# Side-chain substitutions in a nanobody designed against acyl carrier protein

The target is the acyl carrier protein of Persephonella marina, a small acidic protein of the kind that carries growing chains during fatty acid synthesis. Its binding site is largely helical, with exposed hydrophobic side chains bordered by carboxylates.

Target sequence: MEERIKEIIADQLGIDVEQIKPESKFVDDLGADSLDVVELIMAFEEEFDVEIPDEDAEKIQTVGDVINYIKEKKGE

Starting nanobody sequence: QVQLVESGGGLVQPRGSLRLSCAASGFSSPPLLTSWYRQAPGKEREMVSTIASIYDLPNYSDSVKGRFTISRDNAKNTVYLHMNSLKPEDTAVYYCNARSRRENPWGQGTQVTVSS

In silico complex, binder last:
């Protein structure tokens, strides 16, 4: 699960997967722009068959935040 | 009915300013991304600016960066494009587009004319 999340992030942002840490912020640390953020949310929803409403997405700022969110939604 | 209504276009002198509005209604869920595009006569439609609902994160084309500002008013379901330091090259029909998970409508467009 975590490795897939990092692969999706690395592919969308064009960065090395080894640069991605749980504390990494998508915008401030990894350089995501407005399109990247939307594309990432939609990619996570499709890959893990979850829904991430805007009110939840706004609370997700780091890679660790999205990992925990998806784990909770998948019942892990 | 899903609808985007643009307003605020007009005739303005060079180095002038305008504020465009894109009012959204009828969406089943709030838009994730709202964008302004423009199209001058005989040219292809081009992206001007976008804003994601997540973090209110903006993006700008190089041609408008530093001159235009995009913002959202969630209470009014409206996205604004503040256009400053306008040039004749900014003359175009400006279109609003919004992308939700289920809808991706376009507005009808608003004309902006910058004449010397």
């Amino acid at each position: 699960m975590e490795e897939r999340i990092k692969e999706i992030i690395a592919d969308q942002l064009g960065i090395d997967v080894e640069q991605i840490k749980p504390e990494s912020k998508f915008v401030d640390d990894l350089g995501a722009d407005s399109l990247d953020v939307v594309e990432l949310i939609m990619a996570f929803e499709e890959e893990f068959d979850v829904e991430i409403p805007d009110e939840d997405a706004e609370k997700i700022q780091t890679v660790g935040d999205v990992i925990n969110y998806i784990k909770e939604k998948k019942g892990e | 009915q899903v609808q985007l209504v643009e307003s605020g276009g007009g005739l303005v002198q060079p180095r002038g300013s305008l504020r465009l509005s894109c009012a959204a209604s009828g969406f089943s869920s709030p838009p994730l991304l709202t964008s302004w595009y423009r199209q001058a006569p005989g040219k292809e439609r081009e992206m001007v600016s976008t804003i994601a609902s997540i973090y209110d994160l903006p993006n700008y084309s190089d041609s408008v960066k530093g001159r235009f500002t995009i913002s959202r008013d969630n209470a009014k379901n409206t996205v604004y494009l503040h256009m400053n330091s306008l040039k004749p090259e900014d003359t175009a029909v400006y279109y609003c587009n919004a992308r939700s998970r289920r809808e991706n409508p376009w507005g009808q467009g608003t004309q902006v004319t910058v004449s010397s």

Numbering runs sequentially along each chain and follows no antibody scheme. Target residues are identified as such, and all others belong to the binder. Every structure and binding effect described here is computed, and none is measured.

In the starting design, L32 and L33 of CDR1 lie over target S34, L35, V38 and M42. CDR2 covers the neighbouring surface around target V27, V37 and A57, while R99 and R101 of CDR3 pair with target E39 and E45. Each variant is built from and compared with the reference, the best design so far. Substitutions come in groups, so their individual roles can only be inferred.

1. P30Y/R99A/R101Y replaces a proline with no steady contact and the arginines that pair with target E39 and E45. In short, binding is predicted to be far worse. The variant cannot be placed reliably on the target. Losing positive charge against an acidic surface may contribute, as may losing the hydrogen bond from R101 to the backbone of target I52.

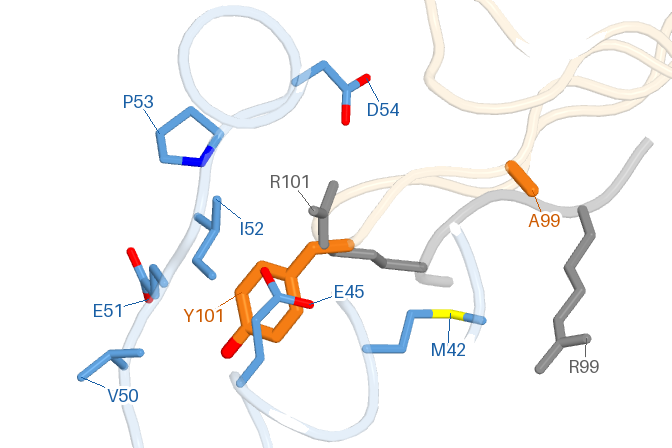
R101Y and R99A with target M42, E45 and I52, showing old side chains in gray, new ones in orange and target residues in blue. Throughout, dashed lines are the polar contacts of just the one model drawn; the text counts only contacts that most of the models share.

2. A52H/S53N/R101K alters the alanine against target S34, the serine bonded to target D54 and the arginine at target E45 and I52. Adding these substitutions is expected to make binding much weaker. No dependable complex emerges. Lysine retains the charge, so the cause may be its more limited hydrogen bonding or crowding in CDR2.

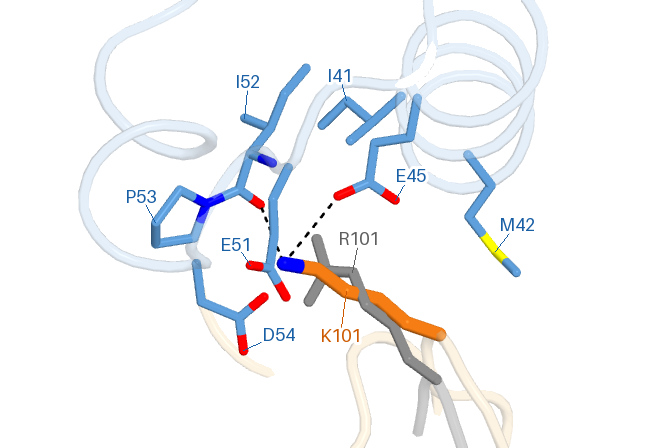
R101K with target E45, E51 and I52.

3. P31I/I54V/R99L changes a proline without a stable partner, the isoleucine on target V37, I41 and A57, and the arginine paired with target E39. The set appears beneficial to predicted binding and becomes the reference. V54 rests on target V37, A57 and E58, L99 grazes target V38 and M42, and I31 finds no steady partner. Y55 leaves target V37. The salt bridge from position 99 is evidently dispensable, perhaps because leucine suits the nonpolar surface nearby.

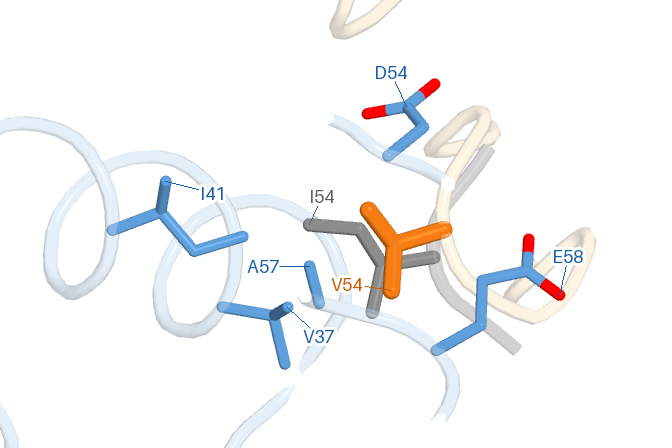
I54V with target V37, I41, A57 and E58.

4. L33Y/L57T/R101H replaces the leucine on target S34, L35 and V38, the leucine on target V27 and S34, and the arginine at target E45. Within the binding region, these substitutions strongly disfavor modelled binding. The binder's placement becomes uncertain, plausibly because two aliphatic contacts are reshaped while the mostly neutral histidine gives up a charge.

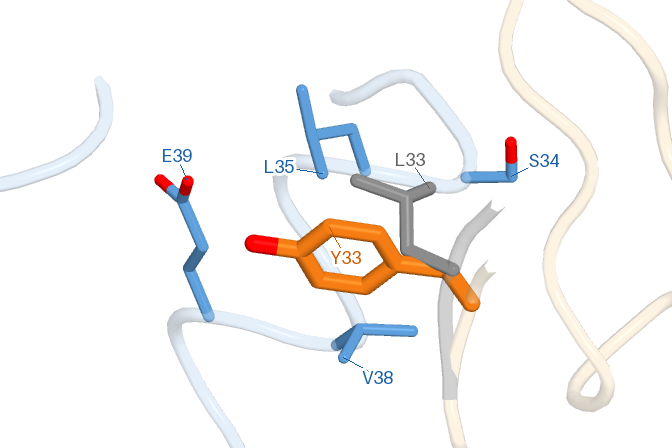
L33Y with target S34, L35 and V38.

5. S28T/V54I/P58T involves a serine with no steady contact, the valine on target V37, A57 and E58, and a proline that brushes target S34. Under these substitutions, predicted affinity goes down. I54 meets the same partners as valine, and N59 gains hydrogen bonds to target S34, so the contacts do not explain the decline.

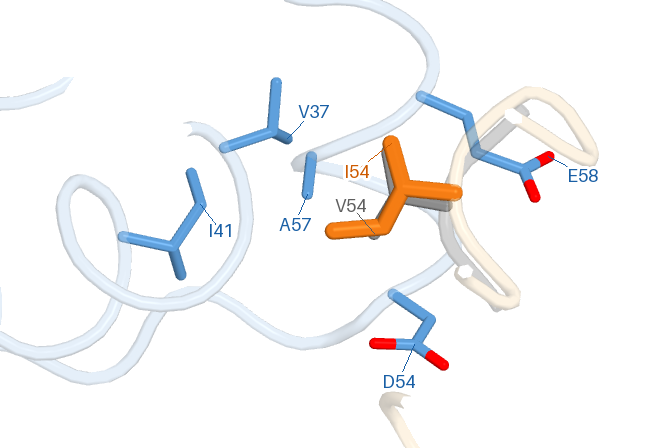
V54I with target V37, A57 and E58.

6. L33A/A52R/S53D changes the leucine and alanine that share target S34, along with the serine bonded to target D54. Applied to the reference, the set is predicted to disfavor binding strongly. No binding geometry is well supported. Alanine probably forfeits packing on target L35 and V38, arginine may not fit at position 52, and aspartate could repel target D54.

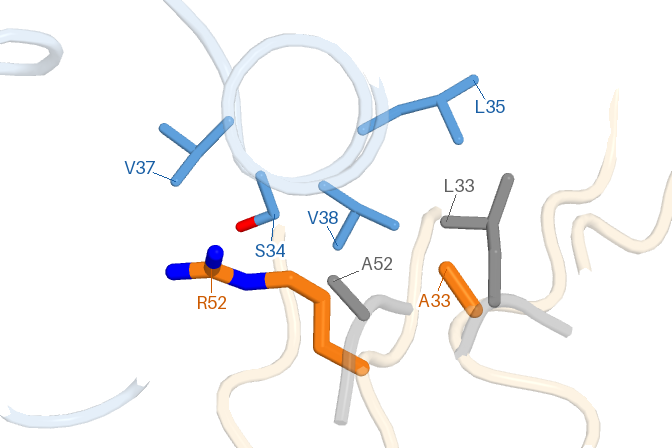
A52R and L33A with target S34, L35, V37 and V38.

7. L57N/L99D/R101H replaces the leucine on target V27 and S34, the leucine near target V38 and M42, and the arginine at target E45. The prediction, in brief, is much worse binding. The complex is too uncertain to assign contacts, but exchanging leucines for polar groups while making the binder more negative seems ill suited to a hydrophobic, acidic site.

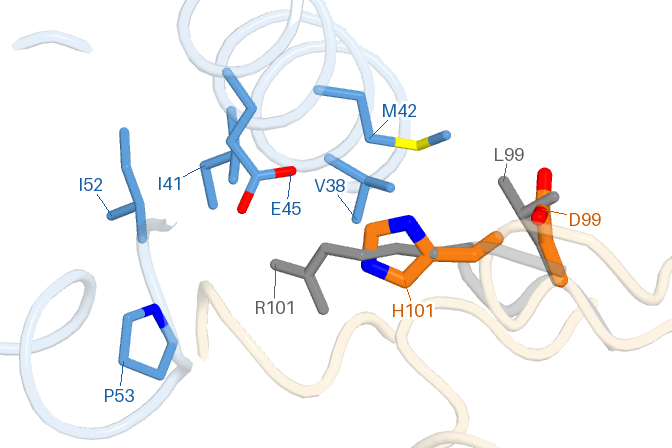
R101H and L99D, with the variant laid onto the earlier design's pose, beside target V38, M42 and E45.

8. L32R/S53K/P58K changes the leucine on target V38 and M42, the serine bonded to target D54 and the proline near target S34. Adding them should make binding tighter, by computation, and this variant becomes the reference. R32 still lies against target V38, forms a salt bridge with target E45 and takes over from R101 the hydrogen bond to the backbone of target I52. R101 now pairs with target E51, and K53 with target D54. K58 has no steady contact, but N59 bonds to target S34 and Y55 reaches target Q61. Long basic side chains probably suit this site because their aliphatic stems can pack while their tips reach the surrounding carboxylates.

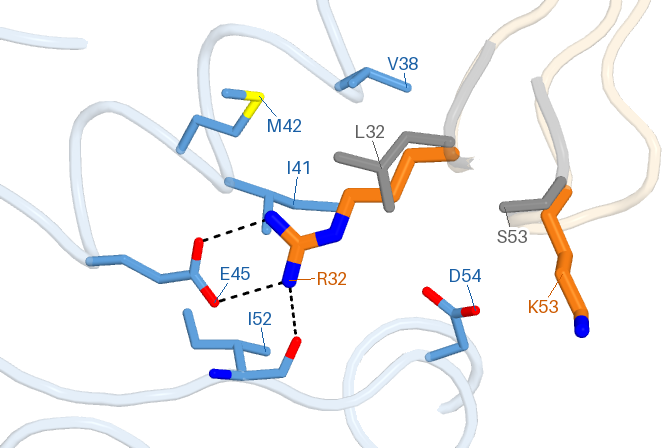
L32R and S53K with target V38, E45, I52 and D54.

9. P30K/R32F/K53R alters a proline that grazes target D54, the arginine at target V38, E45 and I52, and the lysine paired with target D54. The combination appears highly detrimental to predicted binding. K30 and R53 both pair with target D54, but F32 keeps only target V38, and R101 loses target E51. Additional charge at one carboxylate seems unable to replace the links to the others.

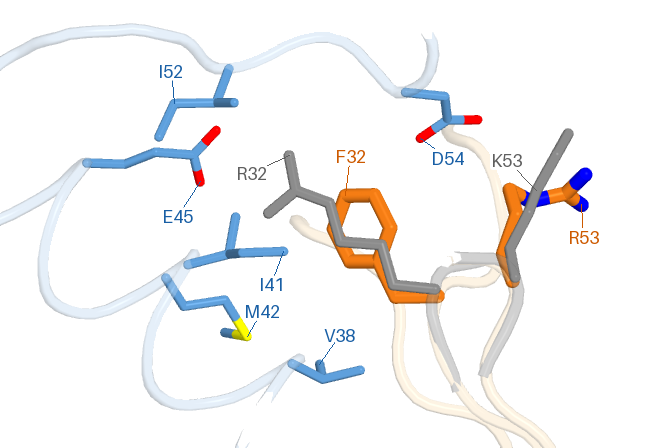
R32F and K53R with target V38, E45 and D54.

10. R32L/A52L/V54R replaces the arginine paired with target E45, the alanine against target S34 and the valine on target V37, A57 and E58. At the modelled interface, these substitutions strongly disfavor binding. The binder has no trustworthy placement. A salt bridge is no longer possible at position 32, and the larger side chains may crowd positions 52 and 54.

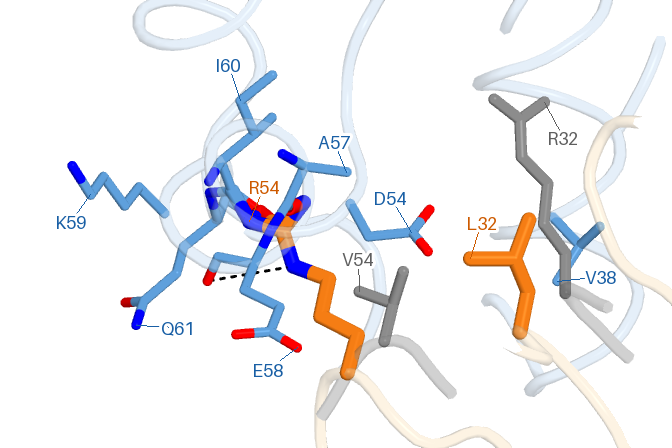
V54R and R32L with target V38, D54, A57 and E58.

11. K53S/V54I/Y55R changes the lysine at target D54, the adjacent valine on target V37, A57 and E58, and a tyrosine that lies on target V27, E58 and Q61 and bonds to the backbone of target I60. Under this set, computed affinity falls sharply. S53 keeps only a hydrogen bond, I54 misses target V37, and R55 engages only target E58. The lost aromatic packing and salt bridge are likely causes.

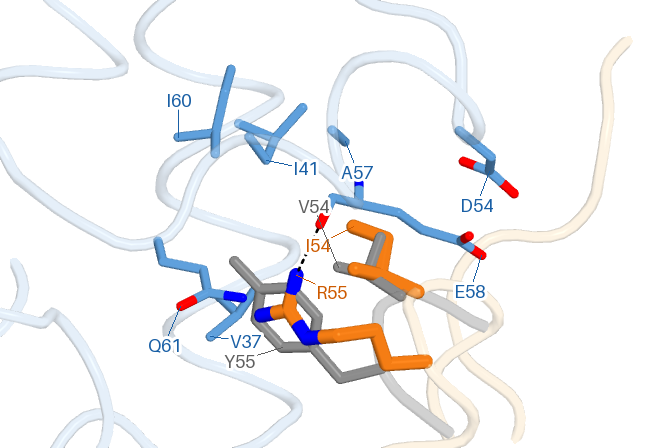
Y55R and V54I with target V37, E58, I60 and Q61.

12. L33N/S100N/R101Q places amides at the leucine on target S34, L35 and V38, a serine skimming target M42, and the arginine paired with target E51. Applied to the reference, it disfavors predicted binding. N33 hydrogen-bonds to target S34 and retains its other partners, but N59 loses a bond to that serine. N100 and Q101 make only glancing contact. The missing salt bridge and a less hydrophobic position 33 may both contribute.

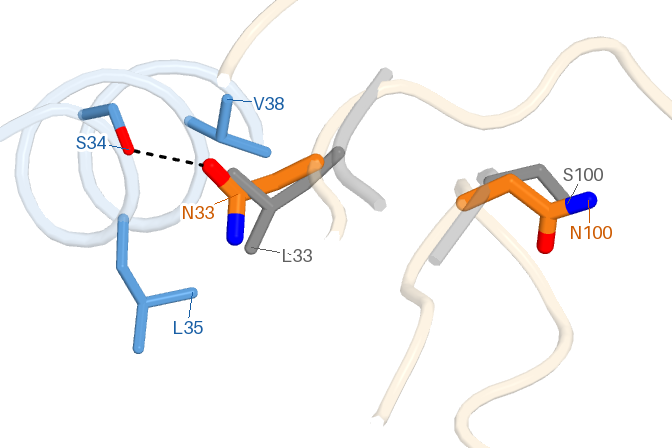
L33N and S100N with target S34, L35 and V38.

13. Y55F/L57Y/L99P alters the tyrosine bonded to target I60, the leucine on target V27 and S34, and the leucine now seated on target V38 and M42. Put briefly, far worse binding is expected. The binder shifts, leaving F55 on target S34, V37, V38 and E58, Y57 on target L35, and P99 on target M42 alone. The tyrosine hydroxyl may help hold CDR2 in register, though bulk at 57 or proline at 99 could also drive the movement.

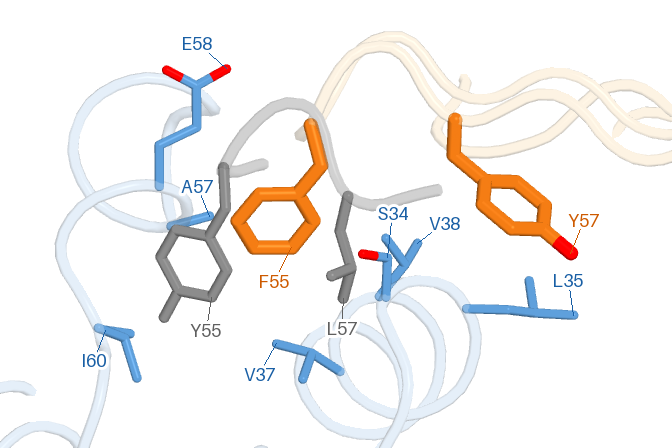
Y55F and L57Y with target S34, L35, V37 and I60.

14. R32L/A52T/K53S returns the residues paired with target E45 and D54 to their starting identities and enlarges the alanine against target S34. Adding these substitutions is predicted to weaken binding greatly. L32 and S53 resume their original contacts and T52 stays on target S34, while V54 loses target V37 and Y55 loses target V27. This supports a role for the salt bridges, although threonine may also disturb CDR2.

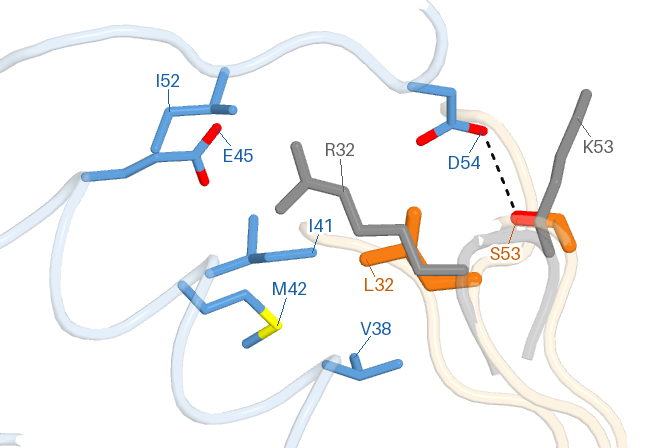
R32L and K53S with target V38, M42, E45 and D54.

15. P30F/I51M/L99V changes residues that lightly touch target D54 and S34, respectively, and the leucine on target V38 and M42. The set appears detrimental to computed binding. F30 and M51 remain marginal, V99 reaches only target M42, and Y55 trades target Q61 for target V37. Valine may be too short to span the patch that leucine covers.

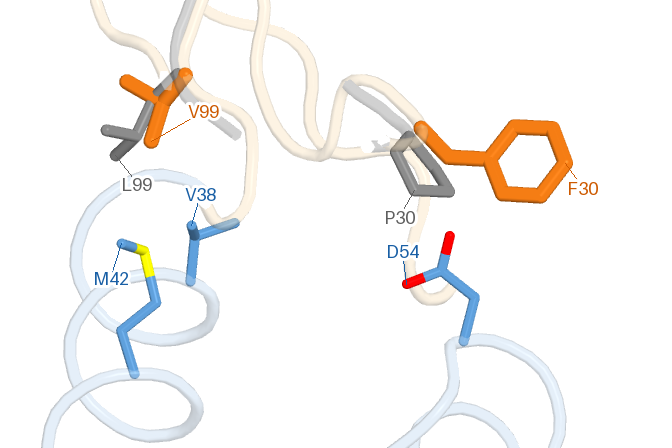
L99V and P30F with target V38, M42 and D54.

16. R32N/N59T/R101Y replaces the arginines paired with target E45 and E51, and the asparagine that rests on target D33 and bonds to target S34. In the binding region, these substitutions are predicted to disfavor binding heavily. No credible arrangement of the complex results, plausibly because neither replacement for arginine can form a salt bridge.

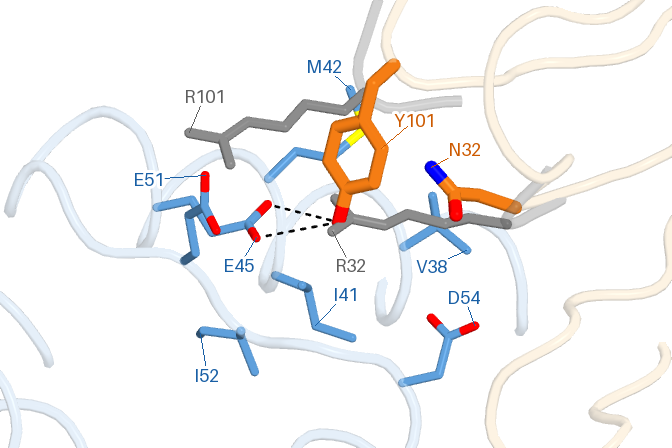
R32N and R101Y with target E45, E51 and I52.

17. T50S/L57I/R101D alters the threonine bonded to target S34, the leucine on target V27 and S34, and the arginine at target E51. Under these substitutions, modelled affinity goes down. S50 keeps the hydrogen bond, I57 exchanges target V27 for target V37, and D101 sits close to target E45. Replacing an attraction with a repulsion is a likely reason.

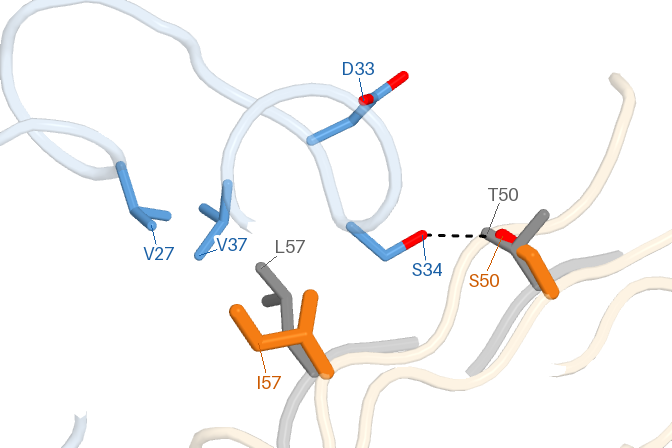
L57I and T50S with target V27, S34 and V37.

18. K53R/Y55W/N59V changes the lysine at target D54, the tyrosine at target V27, E58, I60 and Q61, and the asparagine bonded to target S34. Applied to the reference, it strongly disfavors predicted binding. The binding mode is unresolved. Tryptophan is larger than tyrosine and lacks its hydroxyl, and a valine side chain cannot hydrogen-bond, so CDR2 may lose its anchoring.

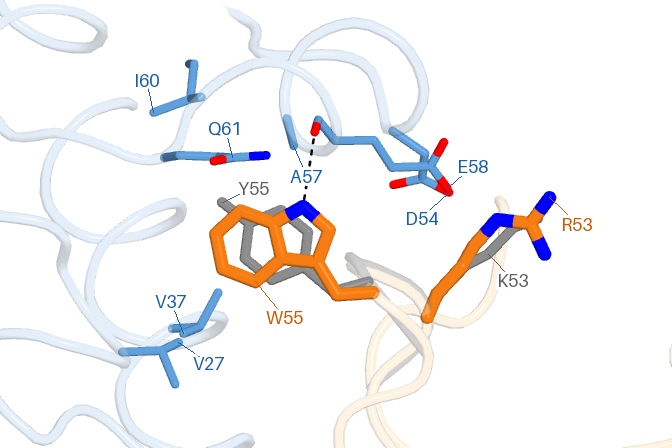
Y55W and K53R with target V27, D54, E58 and I60.

The best design overall is variant 8, which carries P31I/L32R/S53K/I54V/P58K/R99L. It is predicted to bind far better than the starting design, with moderate confidence in the modelled interface.

Final sequence: QVQLVESGGGLVQPRGSLRLSCAASGFSSPIRLTSWYRQAPGKEREMVSTIAKVYDLKNYSDSVKGRFTISRDNAKNTVYLHMNSLKPEDTAVYYCNALSRRENPWGQGTQVTVSS

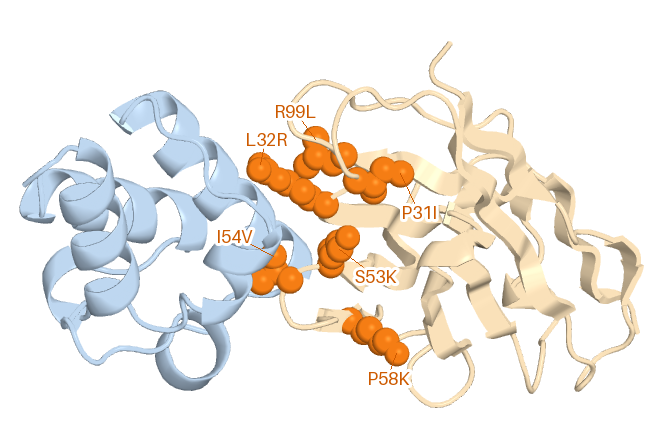
The whole final complex, with the target in pale blue, the binder in pale orange and side chains that differ from the start as orange spheres.

The predictions favor a binder that covers the target's hydrophobic surface and reaches several separate carboxylates around it. R32, K53 and R101 pair with target E45, D54 and E51, respectively, and R32 also bonds to the backbone of target I52. Aliphatic residues supply much of the packing, with L33 and L99 over target L35, V38 and M42, a compact V54 on target V37 and A57, and L57 on target V27. Y55 combines aromatic packing with a hydrogen bond to the backbone of target I60. Around target S34, the favored arrangement is a small A52 with polar T50 and N59. I31 and K58 are carried along without steady contacts.

Although no substitution is tested alone, the predictions weigh against removing the basic residues at 32, 53 or 101, introducing acidic side chains at the interface, enlarging 52 or 54, and replacing Y55 or the leucines at 33, 57 and 99. They favor positive charge where it reaches a carboxylate while leaving this packing intact.